# Antibody Fv replacements against a bacterial DUF3303 protein

The target is a bacterial DUF3303 domain-containing protein. Its site spans helices, strands and neighbouring loops, mixing charged side chains with hydrophobic patches.

Target sequence: MKYMIIERYRPGRVKEIYERFDAKGRMMPEGVKYIGSWINTDVTVCYQLMESDSEEKLQEWIRCWSDLVDFEIVPVISSATARGKVFTK

Starting antibody Fv: VH: EVKLVESGGGLVQPGGSLRLACATSGFTLSFEFISWVRQPPGKALEWLGFIFDNGNGITTEYSASVKGRFTISRDNSQSSLYLQMNTLRAEDSATYYCARMKGYIAGILAYWGQGTLVTVSA VL: DIVMTQSPSSLAVSAGEKVTMNCKSSQSLYLSGTKLNYLAWYQQKPGQSPKLLIYWASTRDSGVPDRFTGSGSGTDFALTISSVQAEDLAVYYCKQYYSGITFGGGTKLEIK

The two are predicted to dock like this:
Amino acid sequence: MKYMIIERYRPGRVKEIYERFDAKGRMMPEGVKYIGSWINTDVTVCYQLMESDSEEKLQEWIRCWSDLVDFEIVPVISSATARGKVFTK
Amino acid sequence: EVKLVESGGGLVQPGGSLRLACATSGFTLSFEFISWVRQPPGKALEWLGFIFDNGNGITTEYSASVKGRFTISRDNSQSSLYLQMNTLRAEDSATYYCARMKGYIAGILAYWGQGTLVTVSA
Amino acid sequence: DIVMTQSPSSLAVSAGEKVTMNCKSSQSLYLSGTKLNYLAWYQQKPGQSPKLLIYWASTRDSGVPDRFTGSGSGTDFALTISSVQAEDLAVYYCKQYYSGITFGGGTKLEIK
């Protein structure tokens, strides 16, 4: 399943976030895939598309960053799939 | 059900030490952001610090009021956290709570224990 | 450190009345990039542990009655109870989580 992860960098922590990223990468556990990410121009919110078969595995990844980042997990589908849902039922 | 239970409070003399425990259940402790908060009788809440373990390392942070005197630790095999309090002073007399974050927002304390009372008195 | 000041320190009202209590921070709790205010409200009934009511200044936690409304932005915040009930007897604390964690001094609500 695909998830849009909304990552809100805690105030004053952005430099520390990039330092950890440079040192350790994303720290993805097995079964979690990074697809892509976009950051707002203030570099305070990241919108990251992820794929995981398990919300538990996604939570394991999130916890690697929870001291620096506040998270919101949004399950998502493609626009084509959404159109299909609206018009078939 | 998420549950936190503090224990180990009691009477202690100034300059003494005391170790509080926070027993946890209904969640996996290894990846949780847990804070200690105290409340002197009839007074406001005061945040003391947190412990966080992401599986690769342990991070702690302390308020200025307790830094250097208090240590937060954890034992995942016992599903417990600890607050080691050293060089205790009269102003450390309070009910001590442990609290767990809401969702994935470390600064929001959503689940609280019932508290344990510490009295520092000559 | 960010200082949180609550007013009034106490108040008493009749059941069914509307009450508003205030919380002021020594610096802004608003972050323009997230468009959020890093403020929460807690209720502490006599003899009980604190209970989360409101986070992000205005978002009610799950199970919190809709008579509780958080408002404000920046340095000035309010908690409003639209029709006070007997079970609302408590001390109410605001808390910032913008930088570290700081609680206000509390507002004690009594029901006449």
């Amino acid at each position: 399943m695909k998830y849009m992860i909304i990552e809100r960098y805690r105030p004053g922590r952005v430099k520390e976030i990039y330092e950890r990223f440079d040192a350790k990468g994303r720290m993805m556990p097995e079964g979690v895939k990074y697809i892509g990410s976009w950051i707002n121009t203030d570099v305070t919110v990241c919108y990251q598309l992820m794929e995981s078969d398990s919300e538990e595995k996604l939570q394991e990844w999130i916890r690697c960053w929870s001291d620096l980042v506040d998270f919101e997990i949004v399950p998502v589908i493609s626009s084509a799939t959404a159109r299909g849902k609206v018009f078939t039922k | 059900e998420v549950k936190l239970v503090e224990s180990g409070g009691g009477l202690v003399q100034p300059g003494g030490s005391l170790r509080l425990a926070c027993a946890t259940s209904g969640f996996t402790l290894s990846f949780e952001f847990i804070s200690w908060v105290r409340q002197p009788p009839g007074k406001a809440l005061e945040w003391l610090g947190f412990i966080f373990d992401n599986g690769n390392g342990i991070t702690t942070e302390y308020s200025a009021s307790v830094k250097g005197r208090f240590t937060i630790s954890r034992d995942n095999s016992q599903s417990s956290l600890y607050l080691q309090m050293n060089t205790l002073r009269a102003e450390d007399s309070a009910t001590y709570y442990c609290a767990r974050m809401k969702g994935y927002i470390a600064g929001i304390l959503a689940y609280w224990g019932q508290g344990t009372l510490v009295t520092v008195s000559a | 450190d960010i200082v949180m000041t609550q007013s009034p320190s106490s108040l008493a009202v009749s059941a069914g009345e509307k009450v508003t209590m205030n919380c002021k921070s020594s610096q802004s709790l608003y972050l323009s990039g997230t468009k959020l205010n890093y403020l929460a409200w807690y209720q502490q009934k006599p003899g009980q542990s604190p209970k989360l009511l409101i986070y992000w200044a205005s978002t009610r936690d799950s199970g919190v009655p809709d008579r509780f409304t958080g408002s404000g932005s920046g340095t000035d915040f309010a908690l409003t109870i639209s029709s006070v009930q007997a079970e609302d007897l408590a001390v109410y604390y605001c808390k910032q989580y913008y930088s570290g964690i700081t609680f206000g001094g509390g507002t004690k609500l009594e029901i006449k």

All structures are computed, and every statement about binding rests on a prediction, not a measurement. Numbering is sequential along each chain, and residues without a heavy-chain or light-chain label belong to the target. Each design is compared with its parent, the best sequence so far.

## 1. Heavy-chain S30R and G107Y

Neither original residue, in CDR-H1 and CDR-H3 respectively, touches the target consistently. The pair is expected to help and is carried forward.

Heavy-chain Y107 lies against R10 and D67 and hydrogen-bonds to the D67 backbone, while heavy-chain R30 finds no stable partner. Contacts with S66 and D70 appear elsewhere. The tyrosine plausibly fills vacant space, although the two effects are not separated.

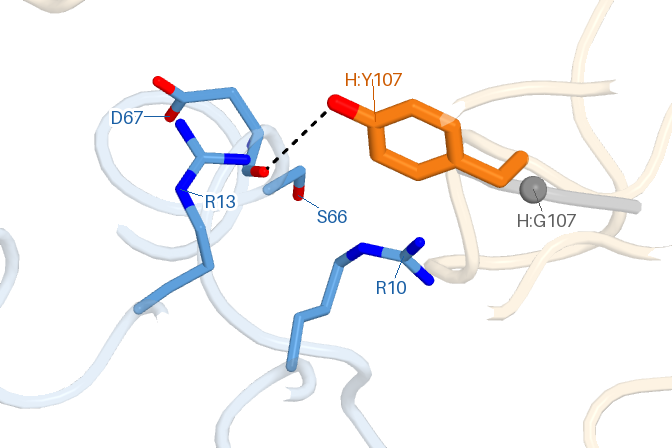
Heavy-chain G107Y (old residue gray, new orange) with target R10, R13, S66 and D67 (blue). Each close-up shows one of several predicted models, with close polar atoms joined by dashes; some don't hold up in repeat predictions, and the text doesn't count them.

## 2. Light-chain Y38L

This CDR-L1 tyrosine rests on P11. With leucine, the design is less likely to bind, by the model.

Leucine still reaches P11, but heavy-chain Y107 loses its hydrogen bond to D67. A flat aromatic ring probably suits proline better than a branched side chain does.

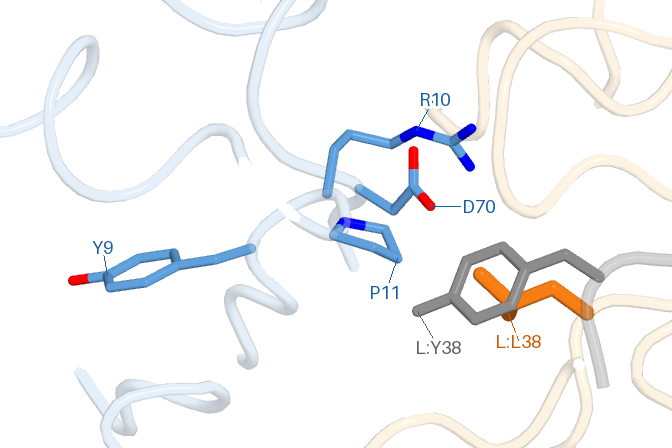
Light-chain Y38L beside Y9, R10, P11 and D70.

## 3. Heavy-chain I105W and light-chain L36A

The CDR-H3 isoleucine contacts D70, and the CDR-L1 leucine grazes R8. Replacing both is expected to make little difference, so the parent stays.

Tryptophan keeps the D70 contact and hydrogen-bonds to the F71 backbone, while alanine makes no lasting contact. Heavy-chain Y104 loses its bonds to Q59 and F71, so gains and losses may cancel.

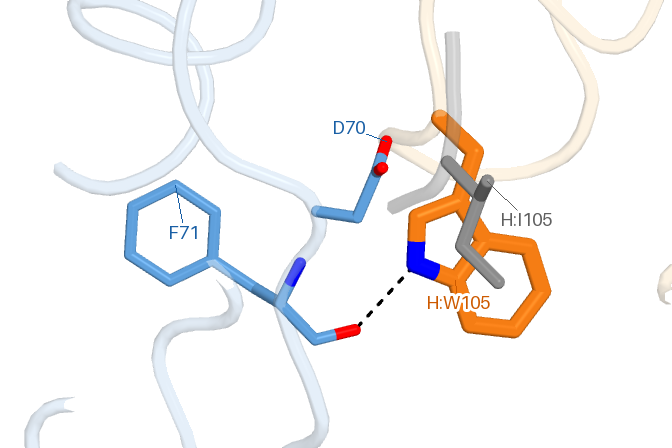
Heavy-chain I105W with D70 and F71.

## 4. Heavy-chain G55T and Y104F

The CDR-H2 glycine only brushes C64. The CDR-H3 tyrosine nestles against Q59, I62, F71 and I73 and hydrogen-bonds to E55 and Q59. These replacements are expected to hurt.

Phenylalanine preserves the packing but loses both of those bonds, and threonine remains marginal. The missing hydroxyl is a likely cause, though losing glycine's flexibility could contribute.

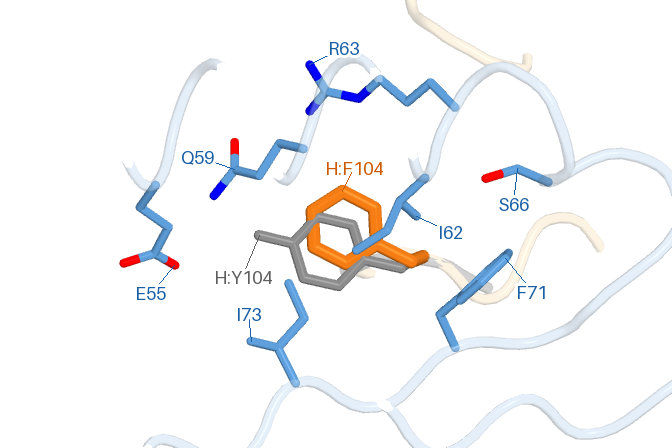
Heavy-chain Y104F among E55, Q59, I62, F71 and I73.

## 5. Light-chain Y98R

In the parent, this CDR-L3 tyrosine sits against P11. By the model, arginine makes binding far less likely.

It only skims R10 and P11, and light-chain L31 also leaves the proline. Removing a ring and bringing positive charge near R10 probably both disturb this patch.

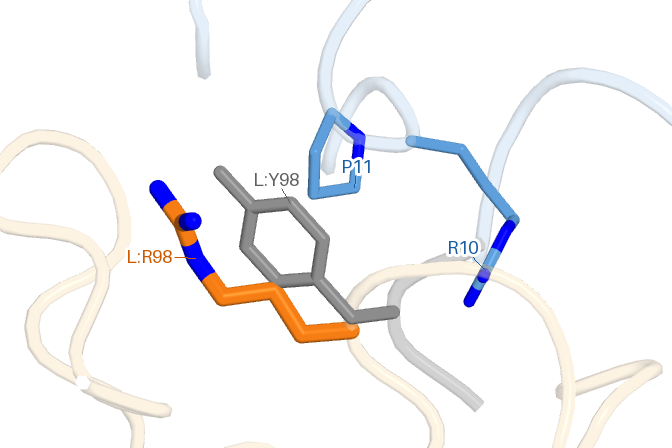
Light-chain Y98R near R10 and P11.

## 6. Heavy-chain R100K

This CDR-H3 arginine lies near the similarly charged R63. Lysine is expected neither to help nor to hurt, and is not kept.

It has no persistent target contact, and light-chain W56 loses touch with D70. Any relief from repulsion appears small or offset.

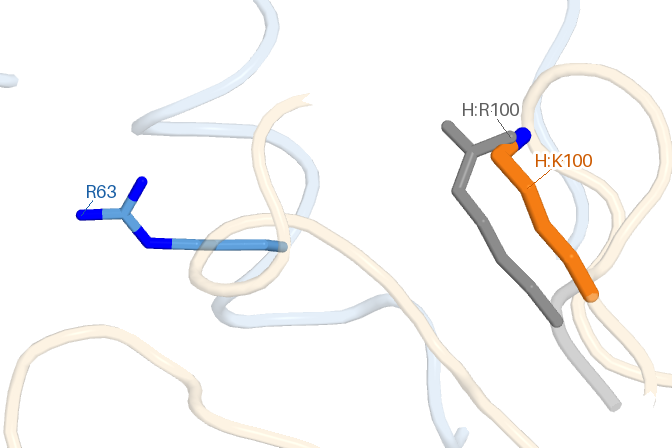
Heavy-chain R100K with R63.

## 7. Heavy-chain Y107Q

The tyrosine acquired in design 1 spans R10 and D67. Glutamine in its place is expected to hurt.

It retains R10 but loses both the packing and the hydrogen bond at D67. This single replacement supports the inference that tyrosine earns its place by bridging the two residues.

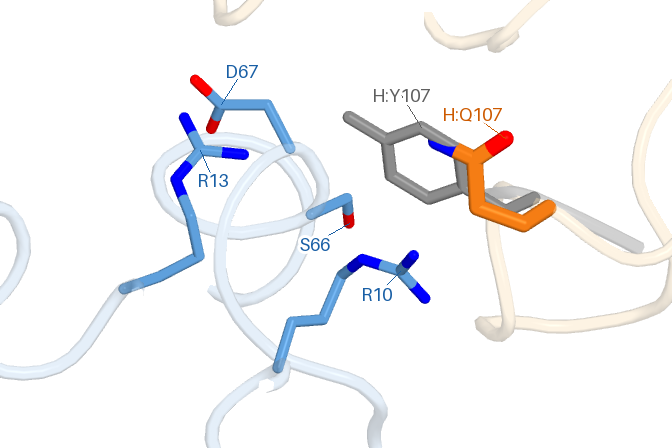
Heavy-chain Y107Q with R10, R13, S66 and D67.

## 8. Heavy-chain F31Y and I105G

The CDR-H1 phenylalanine leans on E60 and R63, and the isoleucine on D70. The model makes this design less likely to bind.

Tyrosine contacts R63 and bonds to it through its own backbone, but loses E60. Glycine scarcely reaches S66 and D70. Reduced packing at either position, or a looser CDR-H3, could be responsible.

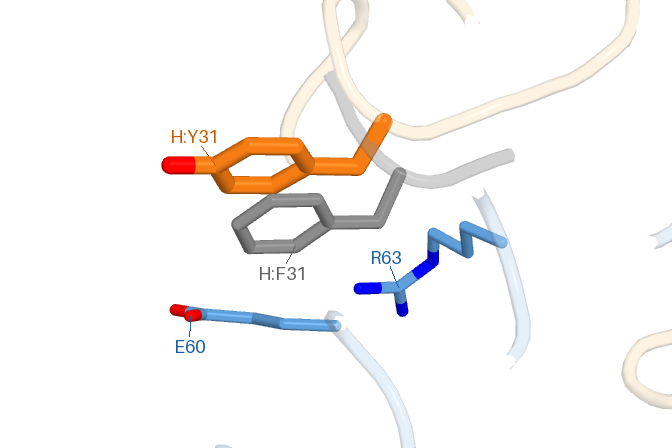
Heavy-chain F31Y beside E60 and R63.

## 9. Heavy-chain Y104D

The tyrosine covers the hydrophobic I62, F71 and I73 while bonding to E55 and Q59. Aspartate is expected to hurt.

It gains a salt bridge with R63 and keeps the Q59 bond, but no longer reaches E55 or I73. A short, charged side chain seems poorly suited to this largely nonpolar patch.

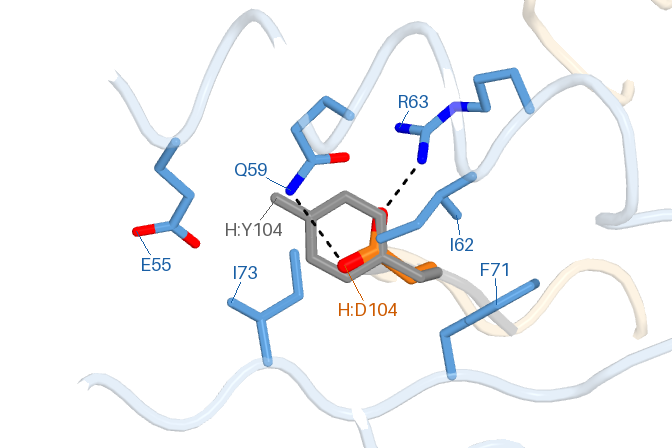
Heavy-chain Y104D among E55, Q59, I62, R63, F71 and I73.

## 10. Light-chain G33L

The backbone of this CDR-L1 glycine hydrogen-bonds to N40. With leucine, binding becomes much less likely, by the model.

The new residue cannot be placed reliably, so contacts do not explain the result. The loop may need glycine's small size or conformational freedom.

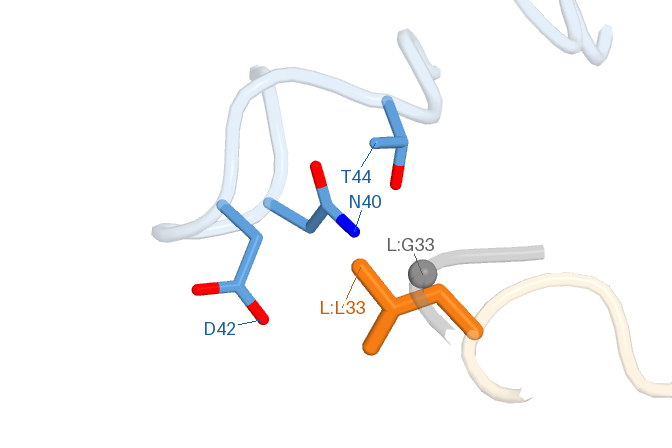
Light-chain G33L with N40, D42 and T44.

## 11. Heavy-chain F52P and I105L

The CDR-H2 phenylalanine touches D67, and the isoleucine touches D70. Together the replacements are expected to help, giving a new parent.

Leucine maintains the D70 contact. Proline has no regular partner, but heavy-chain F50 now meets D67. Repacking may outweigh the loss of a salt bridge to R63 and a backbone bond to F71, though neither replacement can be credited alone.

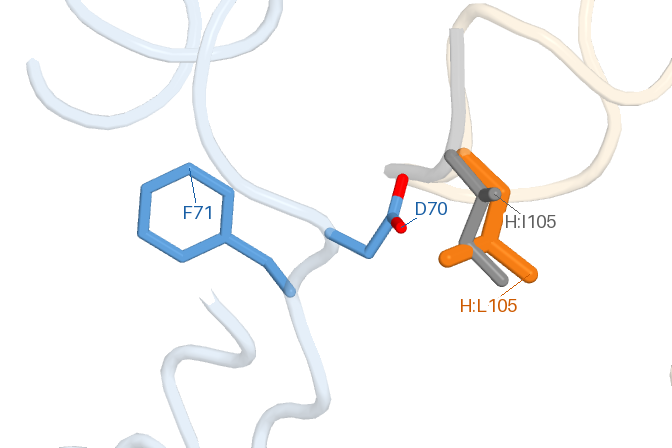
Heavy-chain I105L beside D70 and F71.

## 12. Light-chain L31M and L36W

The first of these CDR-L1 leucines contacts P11, and the second lightly touches R8. Exchanging them is expected to hurt.

Methionine reaches P11 and T44, and tryptophan settles against R8. However, heavy-chain F31 loses Q59 and heavy-chain Y104 loses its E55 bond, suggesting that extra bulk here shifts the fit elsewhere.

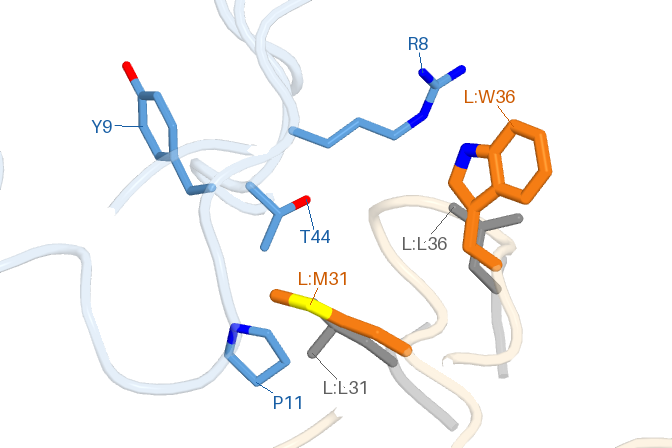
Light-chain L31M and L36W with R8, Y9, P11 and T44.

## 13. Heavy-chain E32Y

This CDR-H1 glutamate originally pairs with R63 but has no stable contact in the current parent. The tyrosine design is more likely to bind, by the model, and becomes the parent.

Tyrosine hydrogen-bonds to Q59, heavy-chain Y104 regains its backbone bond to F71, and heavy-chain I58 meets R20. The benefit plausibly comes from exchanging an idle charge for a group that reaches the helix.

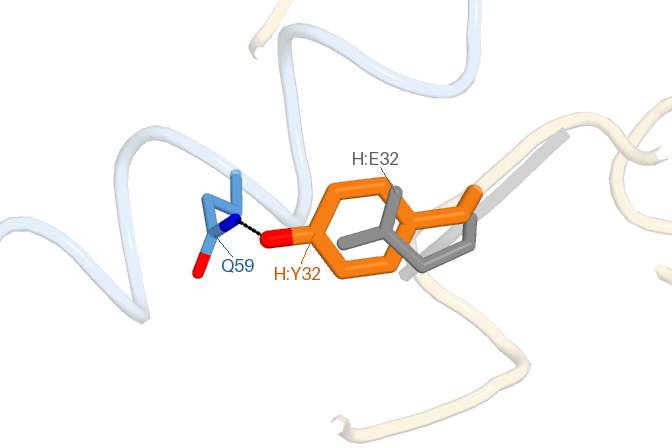
Heavy-chain E32Y with Q59.

## 14. Heavy-chain Y107M and light-chain Y98L

The heavy-chain tyrosine bridges R10 and D67, while the light-chain tyrosine covers P11. This pair is expected to hurt greatly.

Leucine stays on P11, but methionine holds neither R10 nor D67, and CDR-H2 loses contacts with R20, K24 and C64. The lost bridge probably contributes, as in design 7, and the missing ring at P11 may add to it.

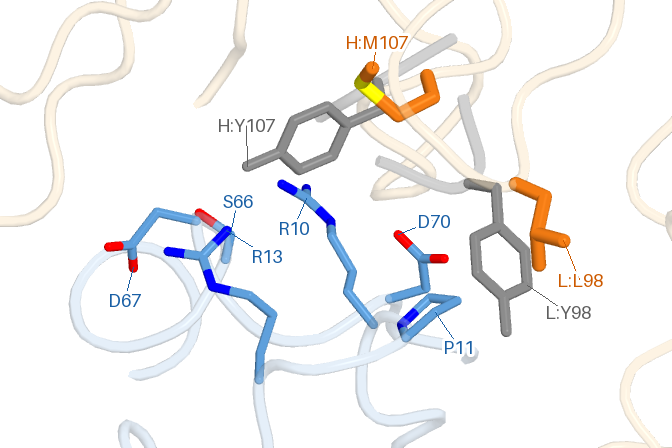
Heavy-chain Y107M and light-chain Y98L with R10, P11, S66 and D67.

## 15. Heavy-chain P52H and T59Y

Neither CDR-H2 residue engages the target consistently. By the model, the design is about as likely to bind as its parent, which is retained.

Histidine contacts R63 and bonds to its backbone, and tyrosine meets D67. Losses at R20, K24 and C64 suggest that the loop merely trades contacts.

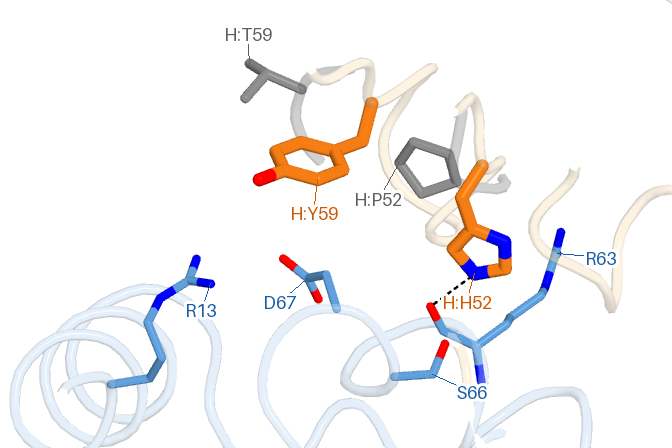
Heavy-chain P52H and T59Y with R13, R63, S66 and D67.

## 16. Heavy-chain N54R

This CDR-H2 asparagine has no lasting target contact in the parent. Arginine is expected to be roughly neutral and is not adopted.

It also finds no partner, which probably explains the indifference.

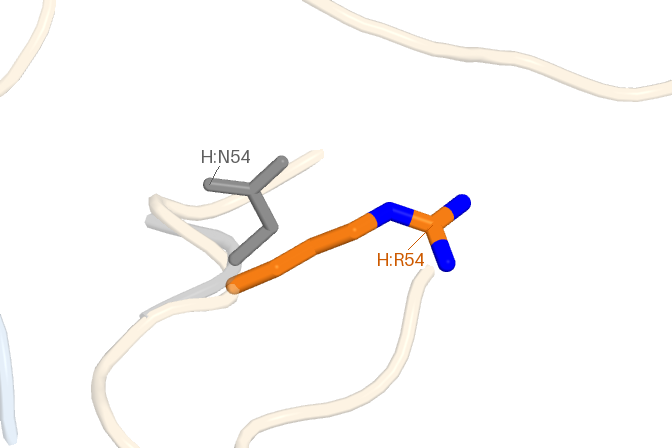
Heavy-chain N54R, with no target residue near enough to draw.

## 17. Heavy-chain N54R and T59Y

Both original CDR-H2 residues lack stable target contacts. Their joint replacement leaves binding about as likely, by the model, and the parent stands.

Arginine remains unengaged and tyrosine just brushes K24. Neighbouring contacts with K24 and R20 disappear, and the larger side chains seem to offer no net gain.

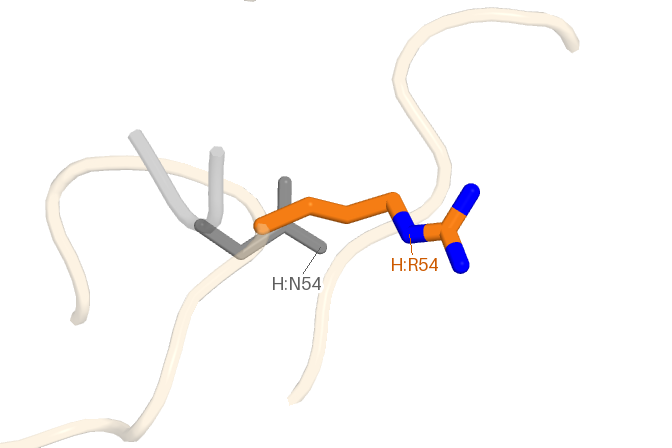
Heavy-chain N54R in the paired design, with no target residue within drawing range.

## The resulting Fv and what the target favors

Design 13 is the best overall, carrying heavy-chain S30R, E32Y, F52P, I105L and G107Y. By the model, it is far more likely to bind than the starting Fv, and its interface is confidently predicted. In this complex, heavy-chain R30 forms a salt bridge with E60, although it also lies near R63, which pairs with heavy-chain D53.

Final sequence: VH: EVKLVESGGGLVQPGGSLRLACATSGFTLRFYFISWVRQPPGKALEWLGFIPDNGNGITTEYSASVKGRFTISRDNSQSSLYLQMNTLRAEDSATYYCARMKGYLAYILAYWGQGTLVTVSA VL: DIVMTQSPSSLAVSAGEKVTMNCKSSQSLYLSGTKLNYLAWYQQKPGQSPKLLIYWASTRDSGVPDRFTGSGSGTDFALTISSVQAEDLAVYYCKQYYSGITFGGGTKLEIK

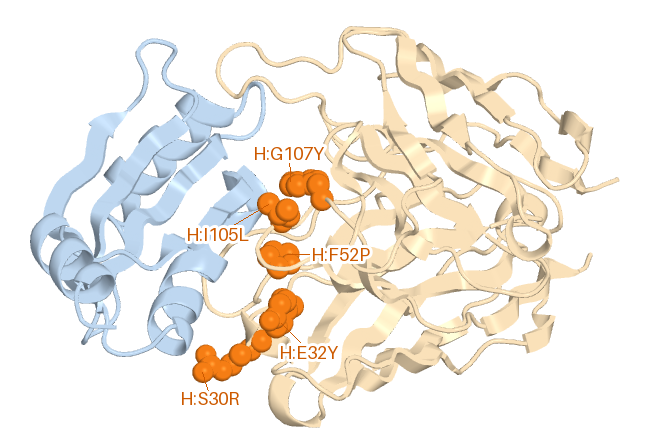
The final complex, with the target pale blue, the binder pale orange and side chains that differ from the start as orange spheres.

The predictions favor an interface carried by tyrosines. Heavy-chain Y104 covers I62, F71 and I73 while bonding to E55, heavy-chain Y107 bridges R10 and D67, and heavy-chain Y32 bonds to Q59. Light-chain Y38 and Y98 supply rings around P11. Also favored are glycine at light-chain position 33 and, as a pair, heavy-chain P52 and an aliphatic heavy-chain L105 against D70.

The predictions argue against charge at heavy-chain position 104 or light-chain position 98, removal of the interface rings, and added bulk in CDR-L1. Larger side chains at heavy-chain positions 54 and 59 bring no expected benefit, and new contacts often gain nothing when they displace established ones.